Side-chain changes in a minibinder for a bacterial multidrug transporter

The target is a bacterial multidrug transporter, or possibly one domain of it: MSTNKSVKESDWQLFRERVPKWRERYLENVNDEIARIFTSREPTPTEIFWEAKERMDEEAQILVDCLDGHSRSNMRMHLLLMYRHGLIEEADLEEFSDELRERILLMDKEFGH

The starting design is a minibinder of 63 residues: MWYEEWAKLDYKKFKDKHASLKRMAANSKSRKEKKELEEAAGRVALLIRLFGALNAEELGIPQ

Predicted structure:
């Protein structure tokens, strides 16, 4: 049984087109924050090194969670994860169908923190 | 392959990964390694919840 209601093809095509742009935008901000760790003046060089490594490890896990192995069946999960982690914002969701946008925003509320 | 069939395969992959991580944690002799494996299992458990909720109809899961 196939349902076209699960994922619209136009939403899938838009998602695939946008992901590289969102990834690079997110990483630009993350890289700036990590650079600020390296320029800290109060911590010891040892503390700076391990703080930066820890932050990079955390961000690498976010990227894996959001970007590893996209398919039509997992697109909505990945889009939700990207929204929750800040790779995308509401304005980015406005480009998608109202059905998808509303579903992501509803799920975000339901799984709030 | 139909969307429903792909969703079931993806769901099984997440569940298998979660079970593997839990098993590795249970077998670990190191407190540090055990903690890391349990945290990884926790992250996969969240993915299972989100994927299941978003694909509940296809997977036969009550909302």
């Amino acid at each position: 049984m196939s349902t076209n209601k699960s994922v619209k093809e136009s939403d899938w095509q838009l998602f695939r087109e946008r992901v590289p742009k969102w990834r690079e935008r997110y990483l630009e901000n993350v890289n700036d924050e990590i650079a600020r760790i390296f320029t800290s003046r109060e911590p010891t060089p040892t503390e700076i090194f391990w703080e930066a490594k820890e932050r990079m490890d955390e961000e690498a896990q976010i990227l894996v969670d959001c970007l590893d192995g996209h398919s039509r069946s997992n697109m909505r999960m990945h889009l939700l994860l990207m929204y929750r982690h800040g790779l995308i914002e509401e304005a980015d969701l406005e480009e998608f169908s109202d059905e998808l946008r509303e579903r992501i925003l509803l799920m975000d509320k339901e799984f709030g923190h | 392959m139909w969307y429903e069939e792909w969703a079931k395969l993806d769901y099984k992959k997440f569940k298998d990964k979660h079970a593997s991580l839990k098993r590795m944690a249970a077998n670990s002799k190191s407190r540090k390694e055990k903690k890391e494996l349990e945290e990884a299992a926790g992250r996969v458990a969240l993915l299972i919840r989100l994927f299941g909720a978003l694909n509940a109809e296809e997977l036969g899961i009550p909302q």

The site on the target has a polar stretch comprising Ser71, Arg72, Ser73, Asn74 and Arg76, with loop residues Ser6 and Val7 nearby. Its helices also present hydrophobic Met77, Leu80, Leu81, Ile104, Met107 and Phe111, along with Gln61, Asp65 and Arg103. All structures and outcomes here are computed predictions, unverified by experiment. Each step mutates the current lead, initially the starting design, which has no reliable pose on the target.

Step 1 changes Glu4 to Met in binder helix 1 and Phe51 to His in helix 2. Modelled with the target, the variant is seemingly a weaker binder. Neither design can be placed reliably, so contacts offer no explanation.

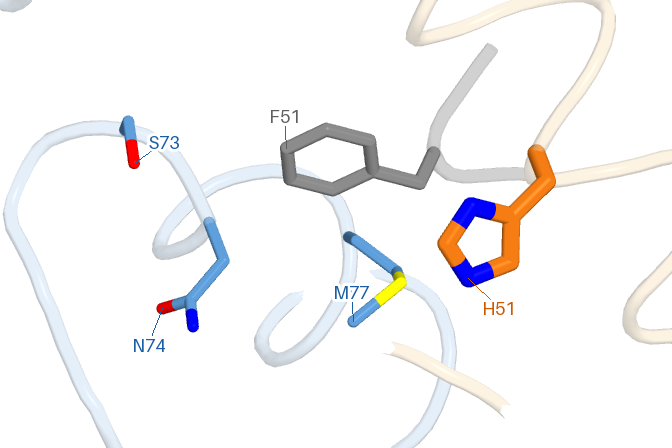
Phe51 to His near target Ser73, Asn74 and Met77, with the old side chain in gray, the new one in orange and target residues in blue. Dashes in these pictures mark polar contacts in a single prediction; the text goes by what most predictions agree on, which may be fewer bonds.

Step 2 changes Trp6 to Glu and Leu50 to Ile, and this variant is predicted to bind far better. A defined pose emerges. Glu6, in helix 1, rests against target Ser71 and Ser73 and hydrogen-bonds to the Ser73 backbone, while Ile50, in helix 2, meets target Met77, Leu80 and Phe111. Each suits the polarity of its surroundings, though their contributions cannot be separated. Both are carried forward.

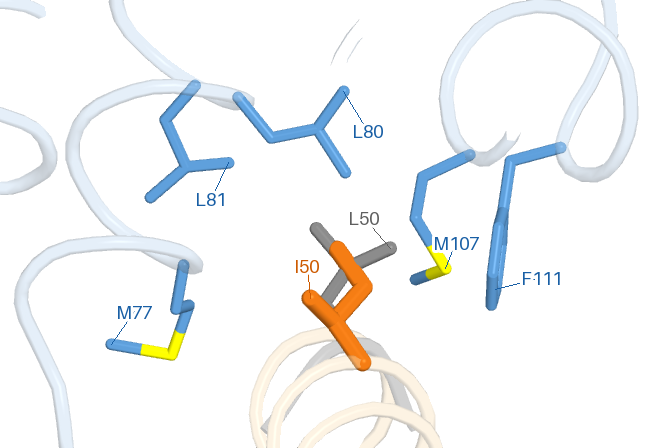
Leu50 to Ile among target Met77, Leu80, Leu81, Met107 and Phe111.

When Ala7 to Gln and Asp10 to Leu are applied to helix 1 in step 3, binding is expected to weaken greatly. In the current lead, Ala7 grazes target Ser73, and Asp10 hydrogen-bonds to target Ser71 and Ser73. The variant has no dependable pose. Leucine's side chain cannot make those bonds, but either mutation could be responsible.

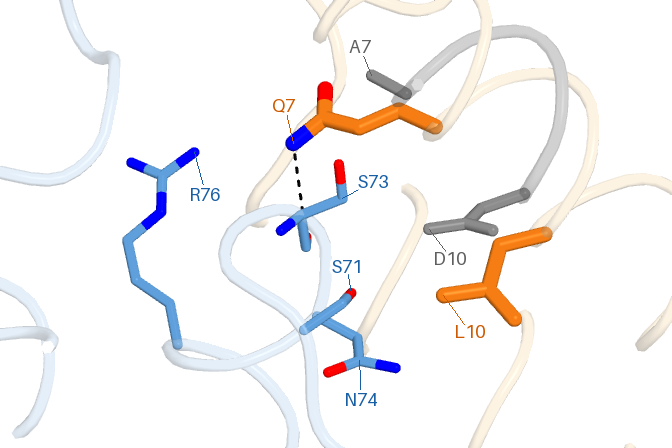
Asp10 to Leu and Ala7 to Gln beside target Ser71, Ser73, Asn74 and Arg76.

In step 4, the predicted outcome for Ala7 to Met is a large loss against the current lead. Methionine makes fuller contact with target Ser73, but binder Glu6 and Asn55 lose their hydrogen bonds to that serine's backbone, and Ile50 leaves target Leu80. The longer side chain probably wedges the surfaces apart.

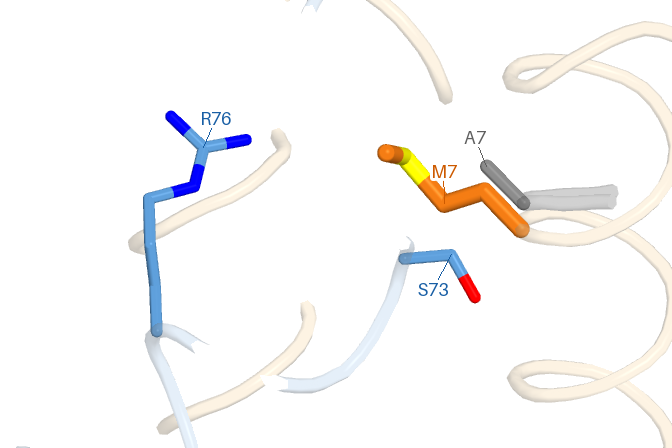
Ala7 to Met beside target Ser73 and Arg76.

Step 5 combines Tyr3 to Ser with Phe51 to His, and the modelled variant appears a much weaker binder. Tyr3, in helix 1, lies against target Ser6, Val7, Arg72 and Ser73 and hydrogen-bonds to Arg76, while Phe51 covers target Ser73, Asn74 and Met77. With both replaced, the pose becomes uncertain, perhaps partly because serine lacks tyrosine's reach.

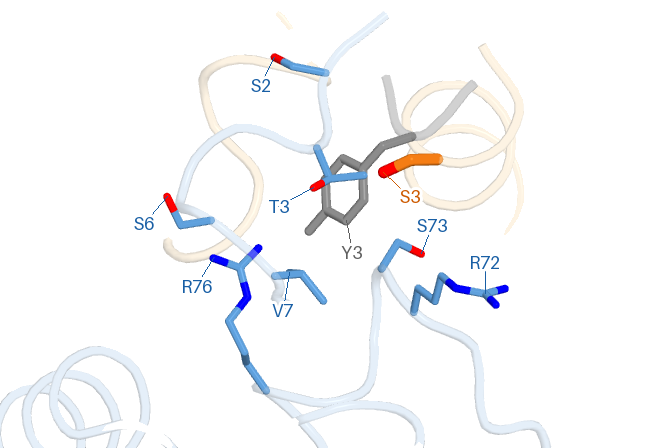
Tyr3 to Ser near target Ser6, Val7, Arg72, Ser73 and Arg76.

Step 6 changes Leu47 to Met in helix 2, and the prediction is far better binding. Methionine keeps leucine's contacts with target Met77 and Leu81 and also reaches target Asp65, which gains a salt bridge to binder Arg43. The flexible, unbranched chain may let the helix settle more closely. This variant becomes the current lead.

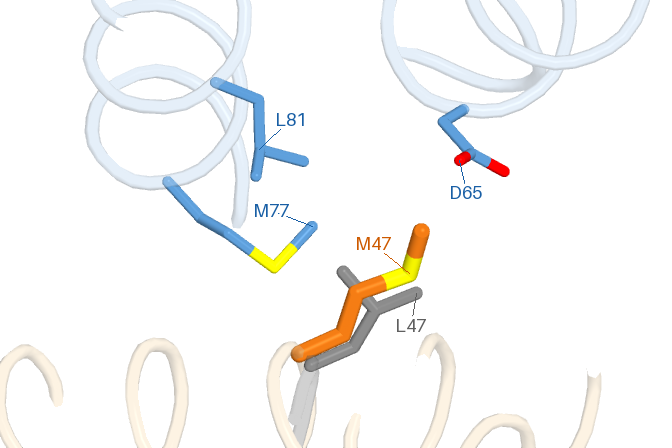
Leu47 to Met with target Asp65, Met77 and Leu81.

With Arg49 to Glu and Asn55 to Glu on helix 2 in step 7, binding is expected to weaken sharply. Position 49 still touches target Phe111. Glu55 trades asparagine's hydrogen bond to the target Ser73 backbone for a salt bridge with Arg76, which loses its bond to binder Tyr3. Although Asp10 gains a bond to target Asn74, the new interactions apparently do not repay those displaced.

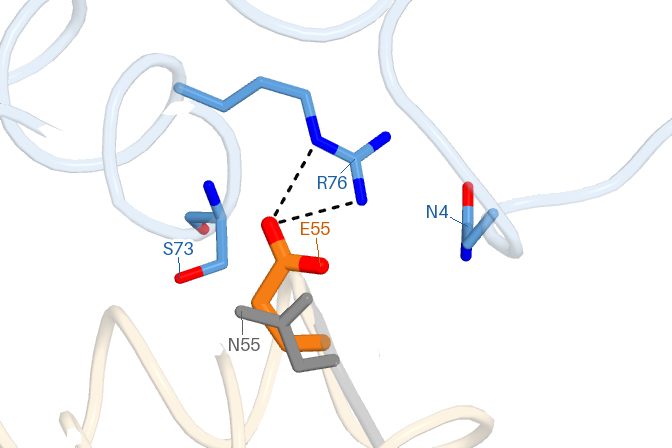
Asn55 to Glu near target Asn4, Ser73 and Arg76.

In step 8, the computed outcome for Phe51 to His alone is a large loss. Histidine only brushes target Ser73, Asn74 and Met77, where phenylalanine sits firmly. Binder Glu6 also loses its contact with target Ser71 and its bonds to the Arg72 and Ser73 backbone, though Asp10 gains one to Asn74. In this lead, the smaller ring seems to unsettle the neighbouring polar network.

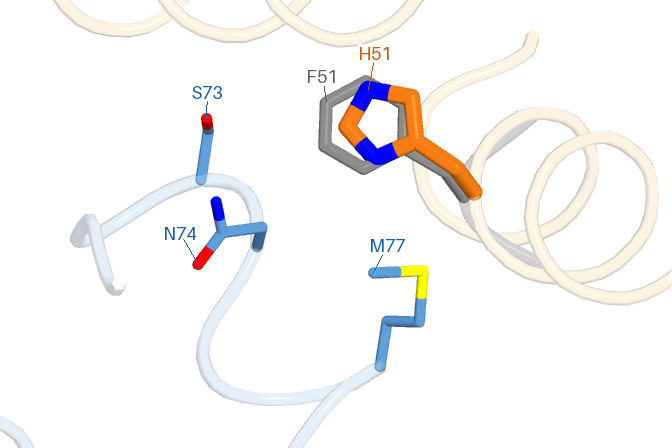
Phe51 to His beside target Ser73, Asn74 and Met77.

Step 9 changes Asp10 to Thr and Arg49 to Asn, and the modelled variant seems to bind about as well as the current lead. Thr10 gives up the hydrogen bonds to target Ser71 and Ser73, but Glu6 exchanges some of its contacts for new bonds to those serines, which may compensate. Asn49 still meets target Phe111. Neither mutation is kept.

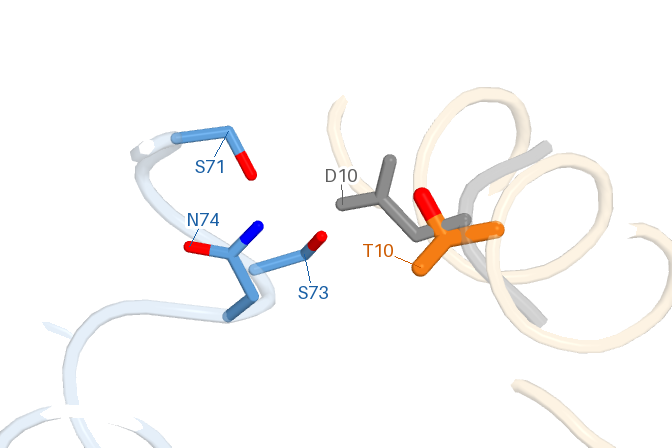
Asp10 to Thr with target Ser71, Ser73 and Asn74.

Step 10 pairs Glu6 to Leu with Phe51 to Trp, and this variant is predicted to bind far worse. It cannot be placed with confidence. Leucine cannot reproduce glutamate's hydrogen bonds to the target backbone, and tryptophan may be too bulky for phenylalanine's place against target Ser73, Asn74 and Met77.

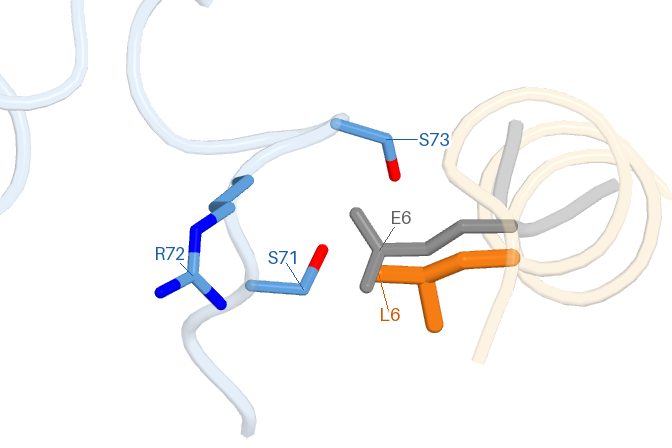
Glu6 to Leu near target Ser71, Arg72 and Ser73.

When Leu54 to Gln is applied to helix 2 in step 11, predicted binding weakens greatly. Leucine lies against target Arg76, Met77, Arg103 and Met107. Glutamine loses Arg103 but adds hydrogen bonds to the backbone of Arg76 and Met77. These probably fail to cover the cost of stripping water from an amide in a largely nonpolar pocket.

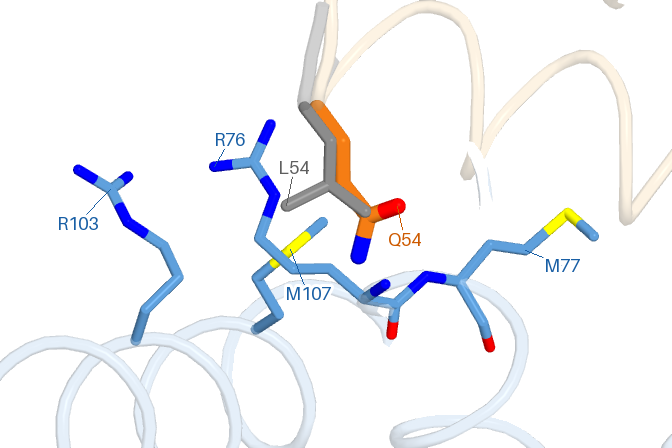
Leu54 to Gln among target Arg76, Met77, Arg103 and Met107.

In step 12, the predicted outcome for Phe14 to Leu with Leu54 to Phe is a gain. Position 14, in helix 1, nearly lets go of target Met77, while Phe54 keeps leucine's contacts and adds target Leu80 and Ile104. Binder Leu46 and Ala53 now meet target Phe111 and Met107, respectively. A better-filled pocket is a plausible cause, although neither mutation is tested alone. Both enter the current lead.

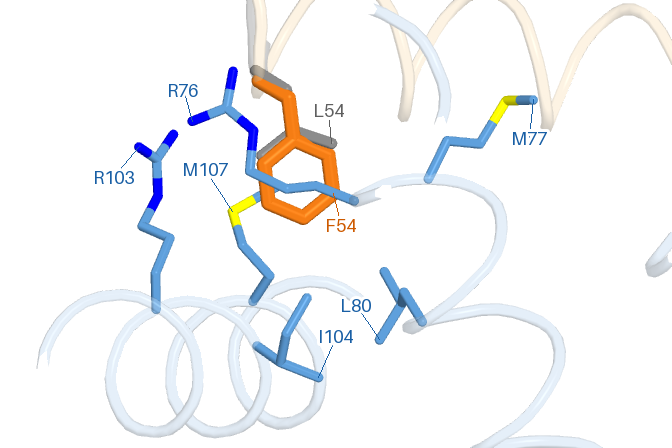
Leu54 to Phe among target Arg76, Met77, Leu80, Arg103, Ile104 and Met107.

Step 13 changes Tyr3 to Gln and Arg43 to Leu, giving what appears in the model to be a much weaker binder. Gln3 merely skims target Ser6 and Ser73 and lacks the bond to Arg76. Leu43, in helix 2, touches target Asp65 but forfeits the salt bridge, as well as a hydrogen bond to target Gln61. Bonds from binder Glu6 and Asp10 also shift or break, so the damage may be shared across both helices.

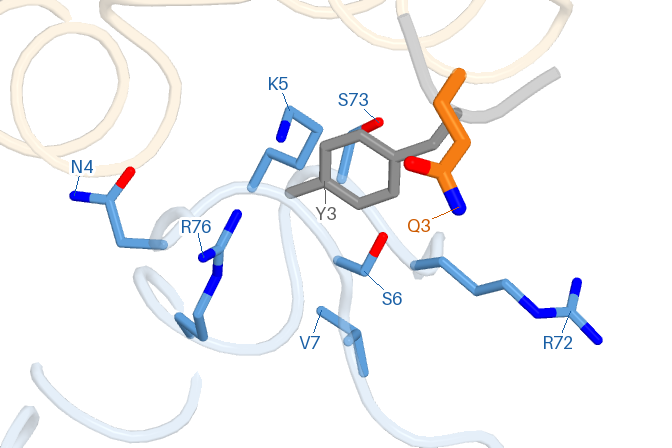
Tyr3 to Gln near target Ser6, Val7, Arg72, Ser73 and Arg76.

Step 14 changes Phe54 to Arg, and the variant is predicted to bind far worse. No reliable pose remains. A positive charge is probably unwelcome in a hydrophobic pocket flanked by target Arg76 and Arg103.

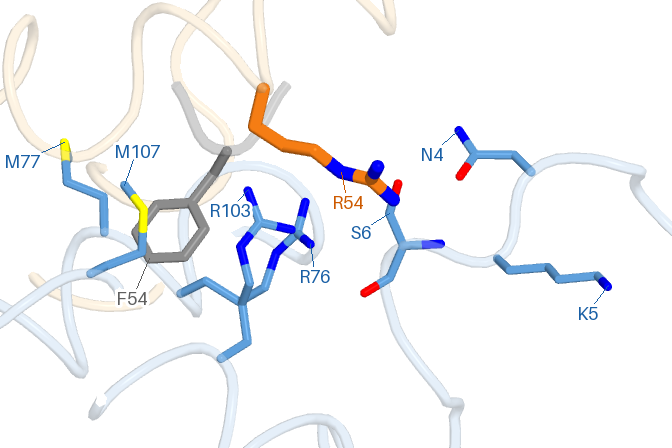
Phe54 to Arg, laid onto the earlier design's pose, near target Arg76, Met77, Arg103 and Met107.

With Leu46 to Tyr on helix 2 in step 15, binding is expected to stay about the same. Leucine touches target Phe111, whereas tyrosine meets target Leu81 and hydrogen-bonds to Arg84. The exchange appears even, and Leu46 stays.

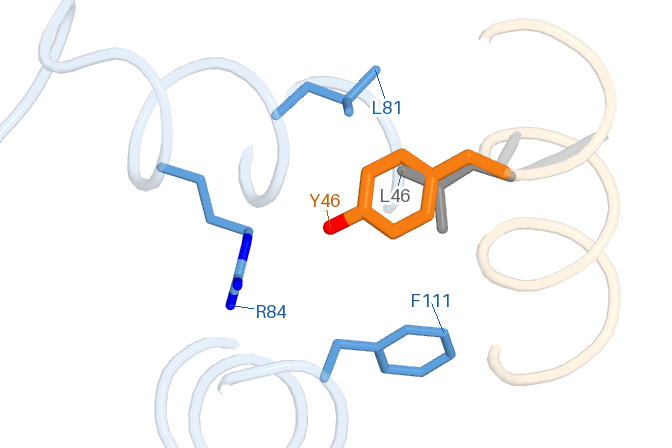
Leu46 to Tyr with target Leu81, Arg84 and Phe111.

In step 16, the computed outcome for Tyr3 to Glu with Glu6 to Gln is a loss. Glu3 keeps only a glancing contact with target Ser6, as does Gln6 with target Ser73. The original residues' hydrogen bonds to target Arg76 and the Arg72 and Ser73 backbone disappear, which likely loosens helix 1.

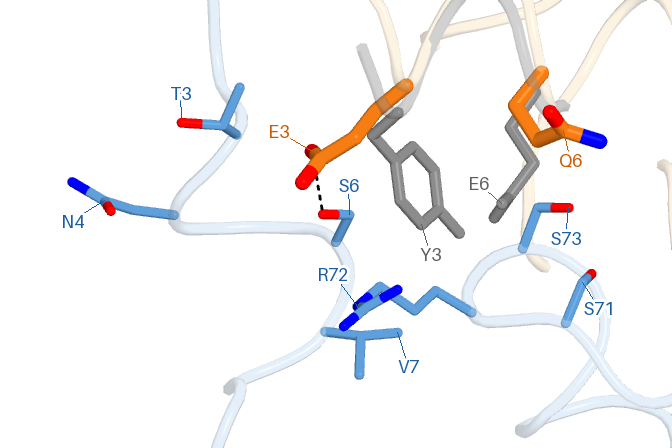
Tyr3 to Glu and Glu6 to Gln near target Ser6, Val7, Ser71, Arg72 and Ser73.

Step 17 changes Ala7 to Arg, and the modelled variant is seemingly a far weaker binder. Arginine presses on target Ser73, while binder Tyr3 loses both its contact there and its bond to target Arg76. As with methionine, added bulk seems to displace more useful neighbours.

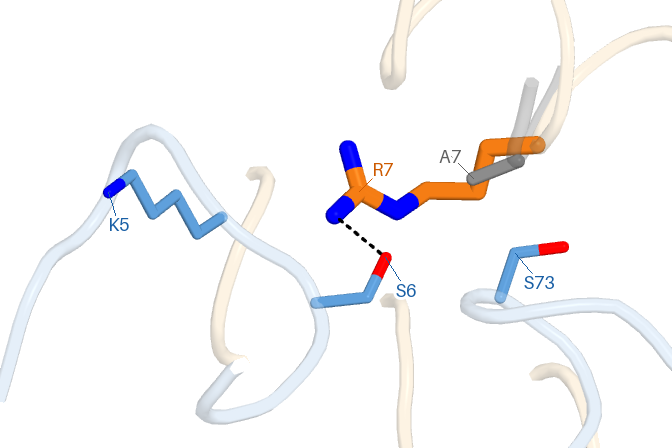
Ala7 to Arg beside target Lys5, Ser6 and Ser73.

Step 18 tries Phe51 to His on the current lead, and the variant is predicted to bind about the same. Histidine loses target Met77 but stays seated on Ser73 and Asn74, and binder Glu6 keeps its bonds. The contrast with step 8 suggests that Leu14 and Phe54, added since, make the interface more tolerant. Phe51 is retained.

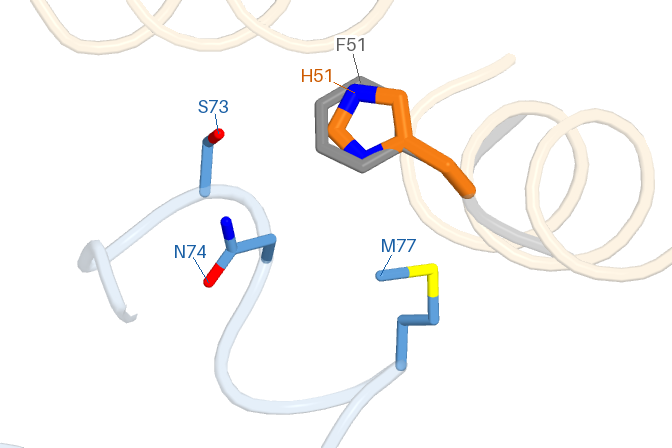
Phe51 to His with target Ser73, Asn74 and Met77.

The best design is therefore the lead from step 12, carrying Trp6 to Glu, Phe14 to Leu, Leu47 to Met, Leu50 to Ile and Leu54 to Phe. Its interface is modelled with confidence, and it is predicted to bind far better than the start.

Its sequence is: MWYEEEAKLDYKKLKDKHASLKRMAANSKSRKEKKELEEAAGRVALMIRIFGAFNAEELGIPQ

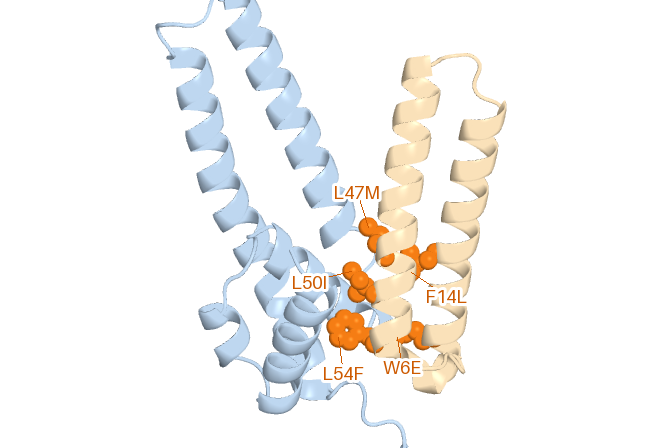
The whole final complex, with the target in pale blue, the binder in pale orange and side chains that differ from the start as orange spheres.

Against this target, the predictions favor a hydrophobic face on binder helix 2: flexible Met47 over target Met77 and Leu81, Ile50 against Met77, Leu80 and Phe111, and aromatic Phe54 reaching Leu80, Ile104 and Met107. Polar contacts flank this face, from binder Arg43 to target Gln61 and Asp65, and from Asn55 to the target Ser73 backbone. Phenylalanine is the safer choice at binder position 51, where histidine's effect depends on context, while positions 46 and 49 allow some variation.

On helix 1, the predictions favor Tyr3, Glu6 and a polar residue at position 10 facing the target stretch from Ser71 to Arg76, with a small alanine at position 7. They disfavor bulk at position 7, polar or charged side chains at position 54, and new contacts that break the network around target Ser73 and Arg76 without making up for the loss.